# Designing a minibinder against alpha-ribazole phosphatase

This site on alpha-ribazole phosphatase from Bacillales mixes aromatic and aliphatic side chains with charged ones, many of them on loops. A binder must cover the greasy surfaces without leaving nearby charges short of water or a partner. Nothing here comes from experiment: the structures and binding effects are all computational predictions.

Target sequence: MARAAVVLRLMRHAKTPMNARKEYLGWTDDAILAQALPVQSYAQHTIIGSDLLRCRQTAAAYFPHATYIKEPRLRELDFGDFEGKTYAQLQHNAAYCAWLDDPYAPVPNGENFADFLQRVYAGFLTNARDKTIIMTHGGVVRALLQRFAPKEHPYWHYSAGHEQVYTLIWQHQQDFEEARRCTYLLEEHIAAKPHMSKKS

Starting binder, 76 residues: MAEPLDFRVDTEEDLRRALERAKDDPELAARVVNRFILHPGFGEGSWARALSEVVSEFARHPDPELAAAARRLRRR

Structure prediction before any mutation:
């Protein structure tokens, strides 16, 4: 029987030390903090995610039995020379100020925003299908929600927090295949207790 | 290229204070918003909600030029 809808989920990796210090974190391969990451109910889904360690660690904790398929096009923006620095450290840097005034301006030794969007959309469209979990980064979640949520909102409308799960639902397969906006968006928090699906 | 802004970007209150400073200057307001939305701490706590609320307040500003500028900011 043909399916009537496509359902997929977007998740951001768990918090890292660089996140806690409010440092720019793109392609630097920071590991997640020691923290409680309870097993989640979607253990039999395929996980498509960034190849960076923090995404892999998060998925392994939440979904210990799921297959993780690495997709480098789902990496966060490469912040280049801004990596590991805070707003306070960069606030008088001319290239940084130019980038803040125009996010499409060059990031020195990093990635421009247009190329970022192009690769993120390509990585999503190549891999996403019904019952996919996308394990990725804050900028990627916001980019995908800005593109595919049911209504257009500013890039910053969604917090894309470390404990949020965004479920995108296309009512019709053709809308998904034509890369149209999804029909429904659900925002949920990660379940606080381990899923006990094997108990009966 | 625009001059650097020298204001705090640490809390929701910093956002509100910075936007109040910029309420009569749409270009400055856009620069303020960009500092917060591109900040590495964005997405933690209530920053996205606070920014949305403050920008919505400015979109209803009696000065039509400021209201128009705030509406443009809502589409970034």
């Amino acid at each position: 029987m043909a399916r009537a809808a496509v359902v997929l989920r977007l998740m951001r990796h768990a918090k890292t030390p660089m996140n806690a210090r409010k440092e720019y974190l793109g392609w630097t391969d920071d590991a997640i903090l020691a923290q409680a990451l309870p097993v989640q109910s979607y253990a039999q889904h395929t996980i498509i995610g960034s190849d960076l360690l923090r995404c892999r660690q998060t998925a392994a904790a939440y979904f210990p039995h799921a297959t993780y398929i690495k997709e480098p096009r789902l990496r966060e923006l490469d912040f280049g020379d801004f990596e590991g620095k805070t707003y306070a450290q960069l606030q008088h840097n001319a290239a940084y100020c130019a980038w803040l005034d125009d996010p499409y301006a060059p990031v020195p030794n990093g990635e421009n925003f247009a190329d970022f969007l192009q690769r993120v959309y390509a990585g999503f469209l190549t891999n996403a299908r019904d019952k996919t979990i996308i394990m990725t980064h804050g900028g990627v979640v916001r980019a995908l929600l800005q593109r595919f949520a049911p209504k257009e909102h500013p890039y910053w409308h969604y917090s894309a927090g470390h404990e949020q799960v965004y479920t995108l639902i296309w009512q019709h397969q053709q809308d998904f295949e034509e890369a149209r906006r999804c029909t429904y968006l659900l925002e949920e928090h990660i379940a606080a207790k381990p899923h006990m699906s094997k108990k009966s | 290229m625009a001059e650097p802004l020298d204001f705090r970007v640490d809390t929701e209150e910093d956002l509100r204070r910075a936007l109040e400073r910029a309420k009569d200057d749409p270009e400055l307001a856009a620069r303020v918003v960009n500092r917060f939305i591109l900040h590495p701490g964005f997405g933690e706590g209530s920053w996205a909600r606070a920014l949305s609320e403050v920008v919505s307040e400015f979109a209803r500003h009696p000065d039509p030029e400021l209201a128009a500028a705030a509406r443009r900011l809502r589409r970034r």

Every substitution is in the binder. Each mutant is built from and compared with the best design so far, called the reference, which is initially the starting binder.

## The central loop and its surroundings

V9E+F42L changes two loop residues: V9 rests against target Y87, and F42 against target R142 and W156. Predicted affinity falls sharply. No reliable binding arrangement emerges, perhaps because a charge replaces one hydrophobic contact while the other loses its ring.

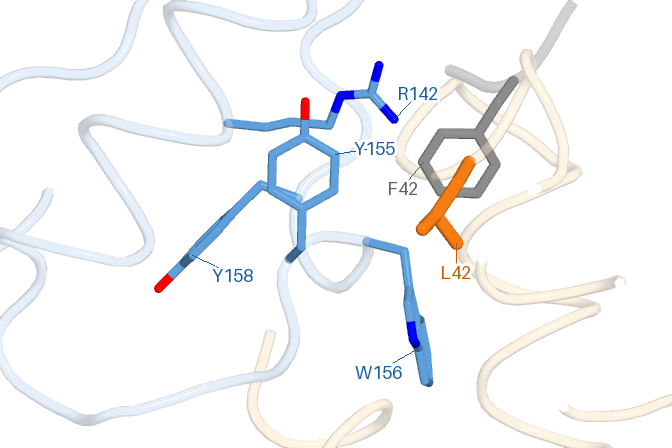
F42L overlaid on the reference pose near target R142, Y155, W156 and Y158, with the old side chain gray, the new one orange and target residues blue. Here and below, any dashes link polar atoms that lie close in one sampled model; the text goes by what most predictions agree on, which may be fewer bonds.

F42L+S52A pairs the same leucine with a change in helix 3, where S52 grazes target W156. The calculation strongly disfavors it. The binder's placement is again uncertain, casting suspicion on the shared F42L, although neither mutant isolates it.

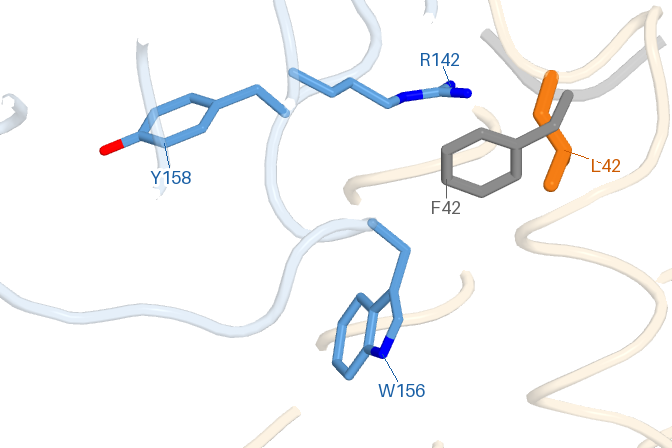
F42L beside target R142, W156 and Y158.

E44K+L51F alters the loop's salt bridge to target K15 and a helix 3 contact with target W156. This mutant ranks far lower and cannot be positioned with confidence. Lysine would be expected to repel K15, and phenylalanine may crowd the tryptophan.

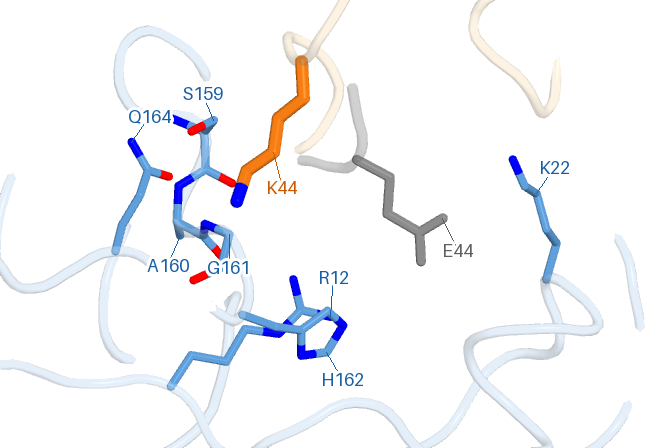
E44K overlaid on the reference pose, with target R12, K22, S159 and H162 among the residues shown.

F42L+S52W again replaces the ring lying against target R142 and W156, now enlarging the serine at W156's edge. The predicted effect is negative. A defined complex does form: L42 touches R142 and hydrogen-bonds to it through the backbone, but leaves W156, while W52 meets target P154 and W156. The added tryptophan may partly compensate for the lost ring.

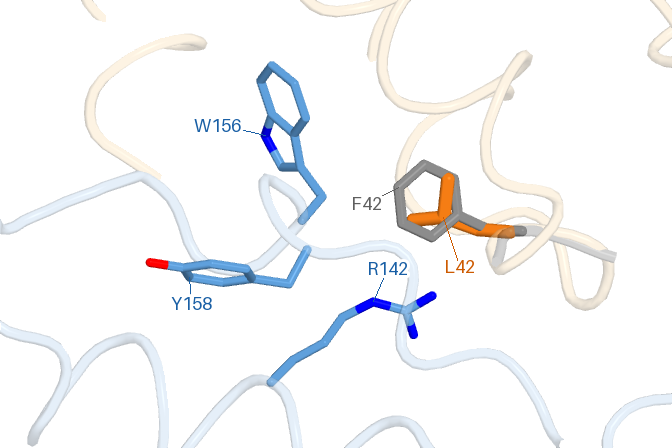
F42L with target R142, W156 and Y158.

P40M+E44N replaces the proline nestled against target K22, E23 and Y24, and the glutamate paired with target K15. Predicted affinity drops steeply, leaving no trustworthy model of the complex. Losing proline may loosen the loop, and neutral asparagine cannot form a salt bridge.

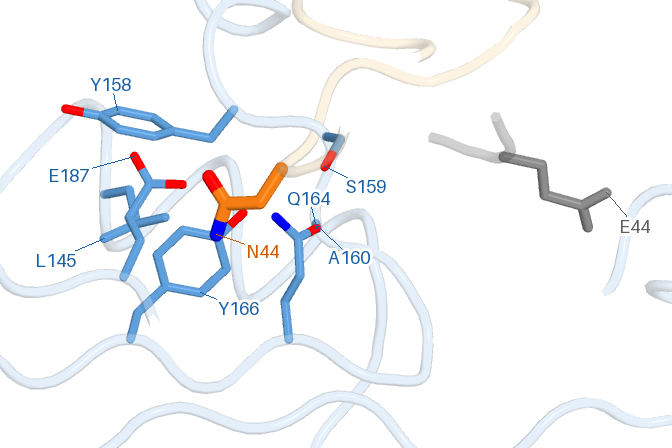
E44N overlaid on the reference pose, with target residues including Y158, S159 and Q164.

## The flanks and helix 2

F7R+R74K involves two peripheral residues: loop residue F7 brushes target Y87 and Q91, and R74 in helix 4 brushes target P154 and W156. The mutant ranks lower. R7 keeps only a faint contact with Y87, and K74 sits much as arginine did, so the contacts explain little.

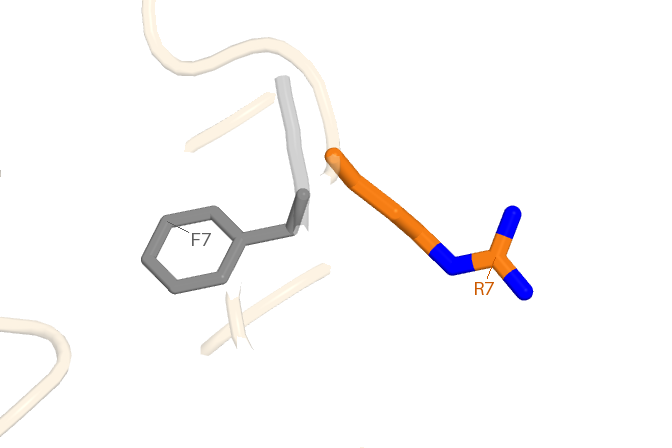
F7R, with no target residue close enough to draw.

L38A+E44N again removes the charge facing target K15 and shortens a helix 2 leucine that lies against target W99, L100 and P103, its backbone hydrogen-bonded to target Y24. The predicted effect is strongly negative, and the docking is unresolved. Alanine probably leaves that hydrophobic patch underfilled, though E44N could also be responsible.

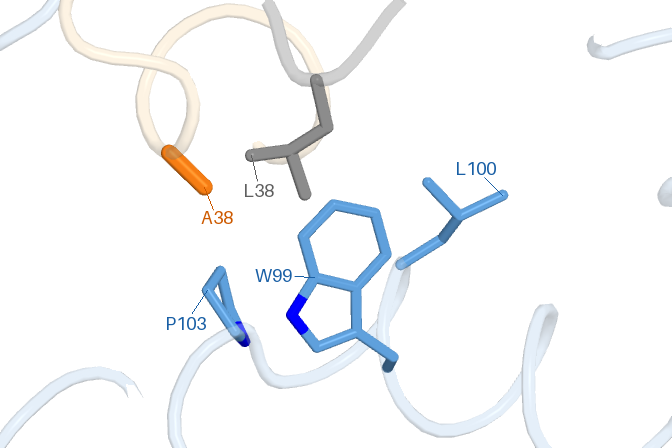
L38A overlaid on the reference pose beside target W99, L100 and P103.

I37A trims a helix 2 residue that leans on target W156. Predicted affinity rises, and this mutant becomes the reference. A37 still contacts W156 and gains a backbone hydrogen bond to target R142. Binder V33 now reaches W156 too, although binder L38 loses target P103. The smaller side chain seems to let the helix settle closer: less bulk can mean a better fit.

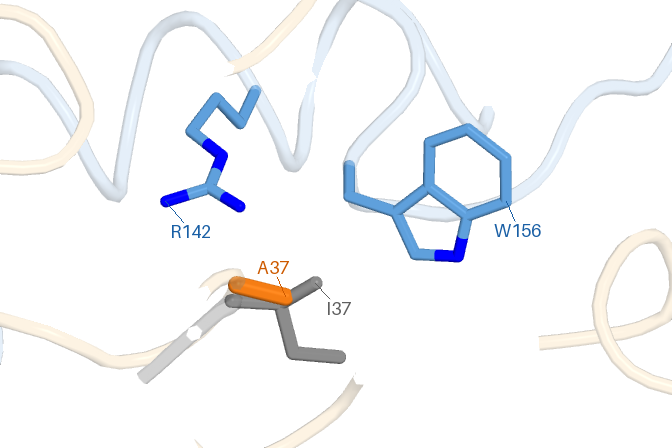
I37A next to target R142 and W156.

A37I+E44D restores isoleucine where alanine meets target R142 and W156, and shortens the acid paired with target K15. It is disfavored by the calculation. D44 keeps the salt bridge, but the R142 hydrogen bond and binder V33's contact with W156 disappear. This supports the steric reading of position 37, while leaving aspartate's own effect unknown.

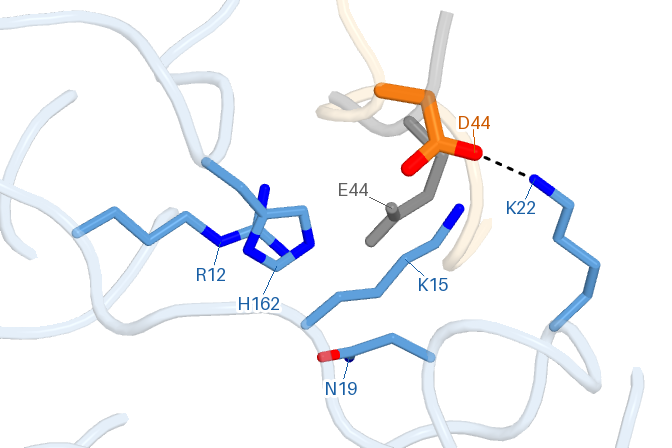
E44D among target R12, K15, N19, K22 and H162.

N34E+A37G changes the helix 2 asparagine that hydrogen-bonds to the backbone of target L100, along with the alanine beside target R142 and W156. Predicted affinity falls heavily, and no dependable complex is found. Glutamate cannot donate a hydrogen bond and may repel target D101, while glycine offers no methyl group and tends to destabilize helices.

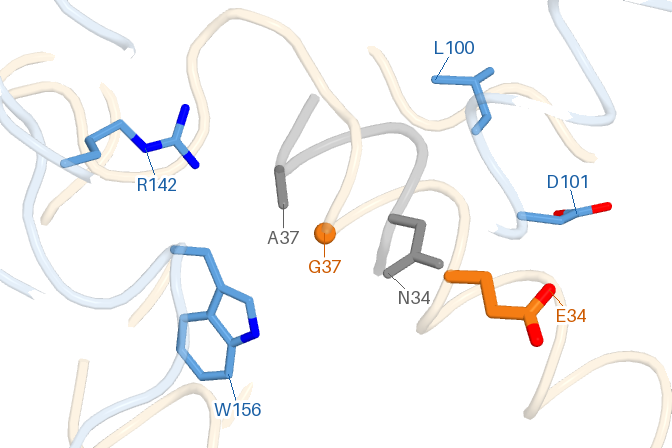
N34E+A37G overlaid on the reference pose near target L100, D101, R142 and W156.

## Around the loop and helix 3

E44L+L51N puts a hydrocarbon in place of the acid facing target K15, and an amide in place of the leucine against target W156. The calculation disfavors this by a wide margin, leaving the binding geometry uncertain. Each new side chain plausibly mismatches its partner.

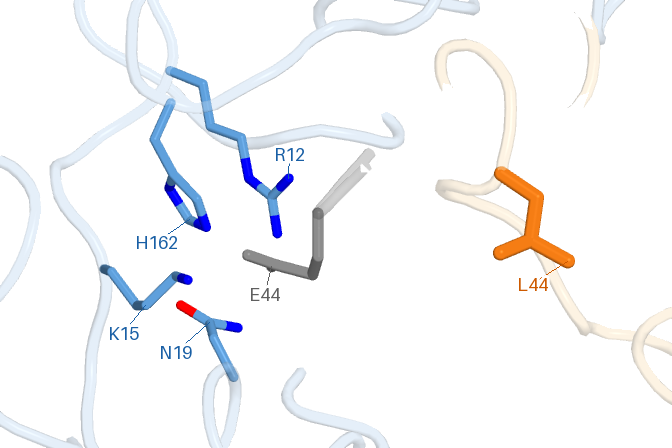
E44L overlaid on the reference pose near target R12, K15, N19 and H162.

G43R adds a side chain where the loop skims target R12, S159 and G161. On its own, it ranks far lower, with no convincing placement on the target. Arginine may be too large, may repel R12, or may prevent a backbone turn that glycine allows.

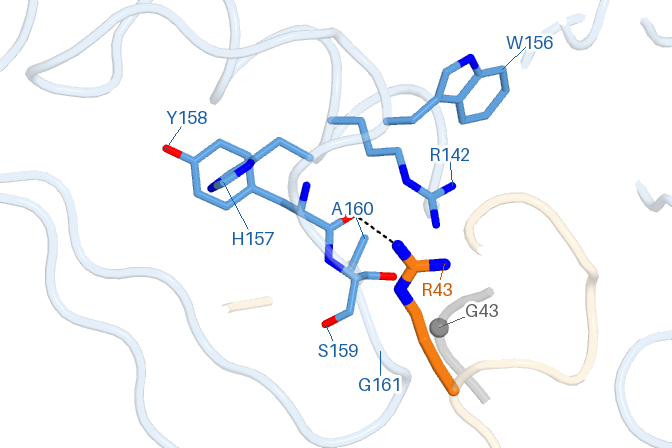
G43R overlaid on the reference pose beside target R142 and the stretch from W156 to G161.

F7I+S52T introduces branched side chains at two light contacts, F7 near target Y87 and Q91, and S52 near target W156. The predicted effect is positive, and both substitutions join I37A in the reference. I7 makes a backbone hydrogen bond to Y87, while T52 lightly touches W156 and target H157. Isoleucine may position its backbone better, but the credit cannot be divided.

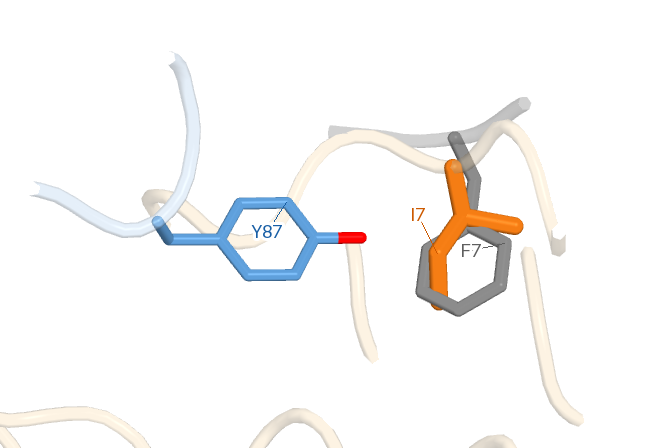
F7I beside target Y87.

G41Q extends a loop glycine that just reaches target K22. Predicted affinity is essentially unchanged, so the reference stays. Q41 lies against K22 while binder H39 loses its contact there, suggesting an even trade.

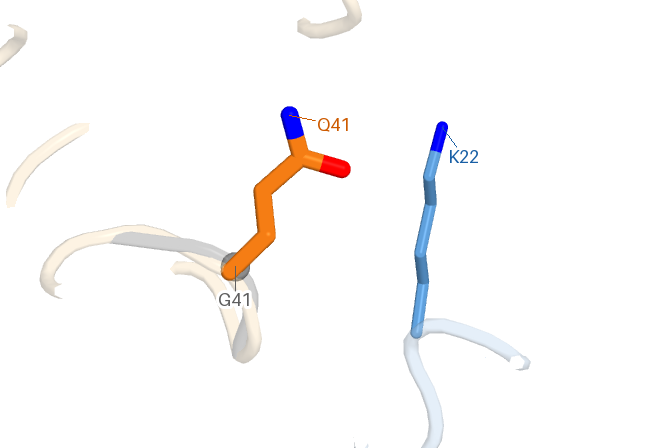
G41Q beside target K22.

## The C-terminal end

L73Y+R76Q changes a helix 4 leucine at the fringe of target P154 and W156, and the terminal arginine, which shares a backbone-to-backbone hydrogen bond with target Y155. The mutant ranks lower. Y73 presses against W156, Q76 makes a backbone hydrogen bond to target Q146 instead, and binder E44 gains a salt bridge to target R12. However, binder I7 loses its bond to target Y87, and binder F42 loses a contact with target S159. The tyrosine may shift the whole binder, trading away distant contacts.

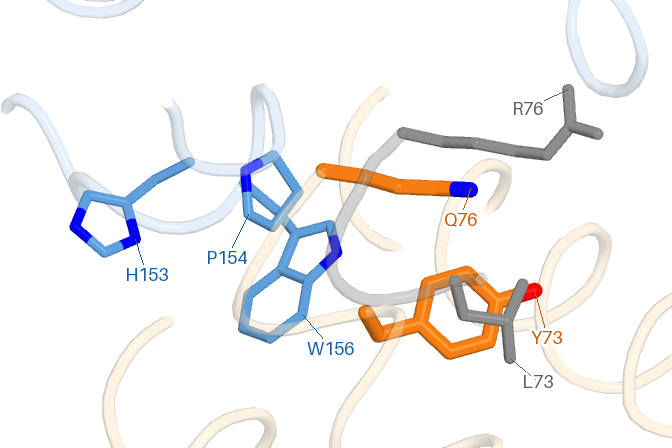
L73Y+R76Q near target H153, P154 and W156.

R74L+R76Q replaces the same terminal arginine bonded to target Y155, plus the one that skirts target H153, P154 and W156. This mutant is favored by the calculation and becomes the reference. L74 lightly touches P154 and W156, and Q76 only grazes P154, so new contacts do not explain the gain. Shedding positive charge may help, but R76Q also appears in the preceding mutant and evidently does not ensure improvement.

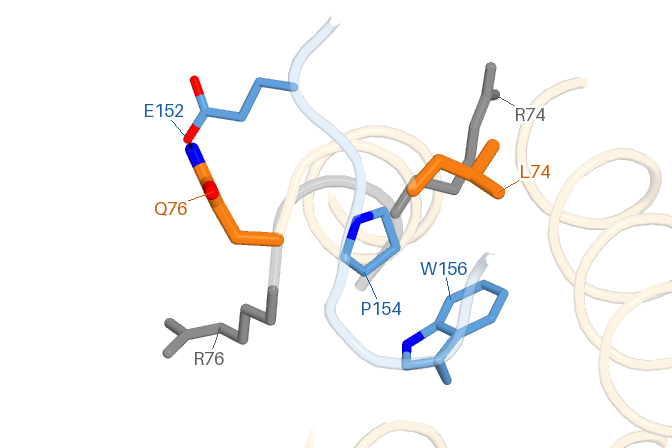
R74L+R76Q near target E152, P154 and W156.

## The whole interface

The best design carries F7I+I37A+S52T+R74L+R76Q. It ranks far higher than the starting binder, and its interface is predicted with confidence.

Final sequence: MAEPLDIRVDTEEDLRRALERAKDDPELAARVVNRFALHPGFGEGSWARALTEVVSEFARHPDPELAAAARRLLRQ

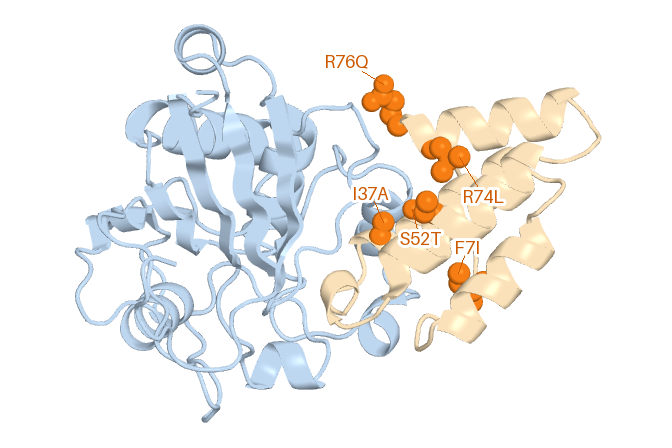
The final complex, with the target pale blue, the binder pale orange and side chains that differ from the start as orange spheres.

The predictions favor close hydrophobic cover of target W156 by binder V33, A37, F42 and L51, with a small alanine at 37 and an aromatic ring at 42. Binder L38 fills the target's W99, L100 and P103 patch, P40 fits against target K22 through Y24, and V9 and H39 meet target Y87. Polar contacts frame these surfaces: binder R31 and R35 pair with target D101, N34 bonds to the backbone of target L100, and E44 pairs with target K15 and hydrogen-bonds to target H162. At the edges, I7 with T52 and L74 with Q76 are favored as pairs.

The calculations argue against arginine at binder position 43 and extra bulk at 37. They also suggest keeping an acid at 44 and retaining N34, L38, P40, F42 and L51, although those positions were only changed alongside others.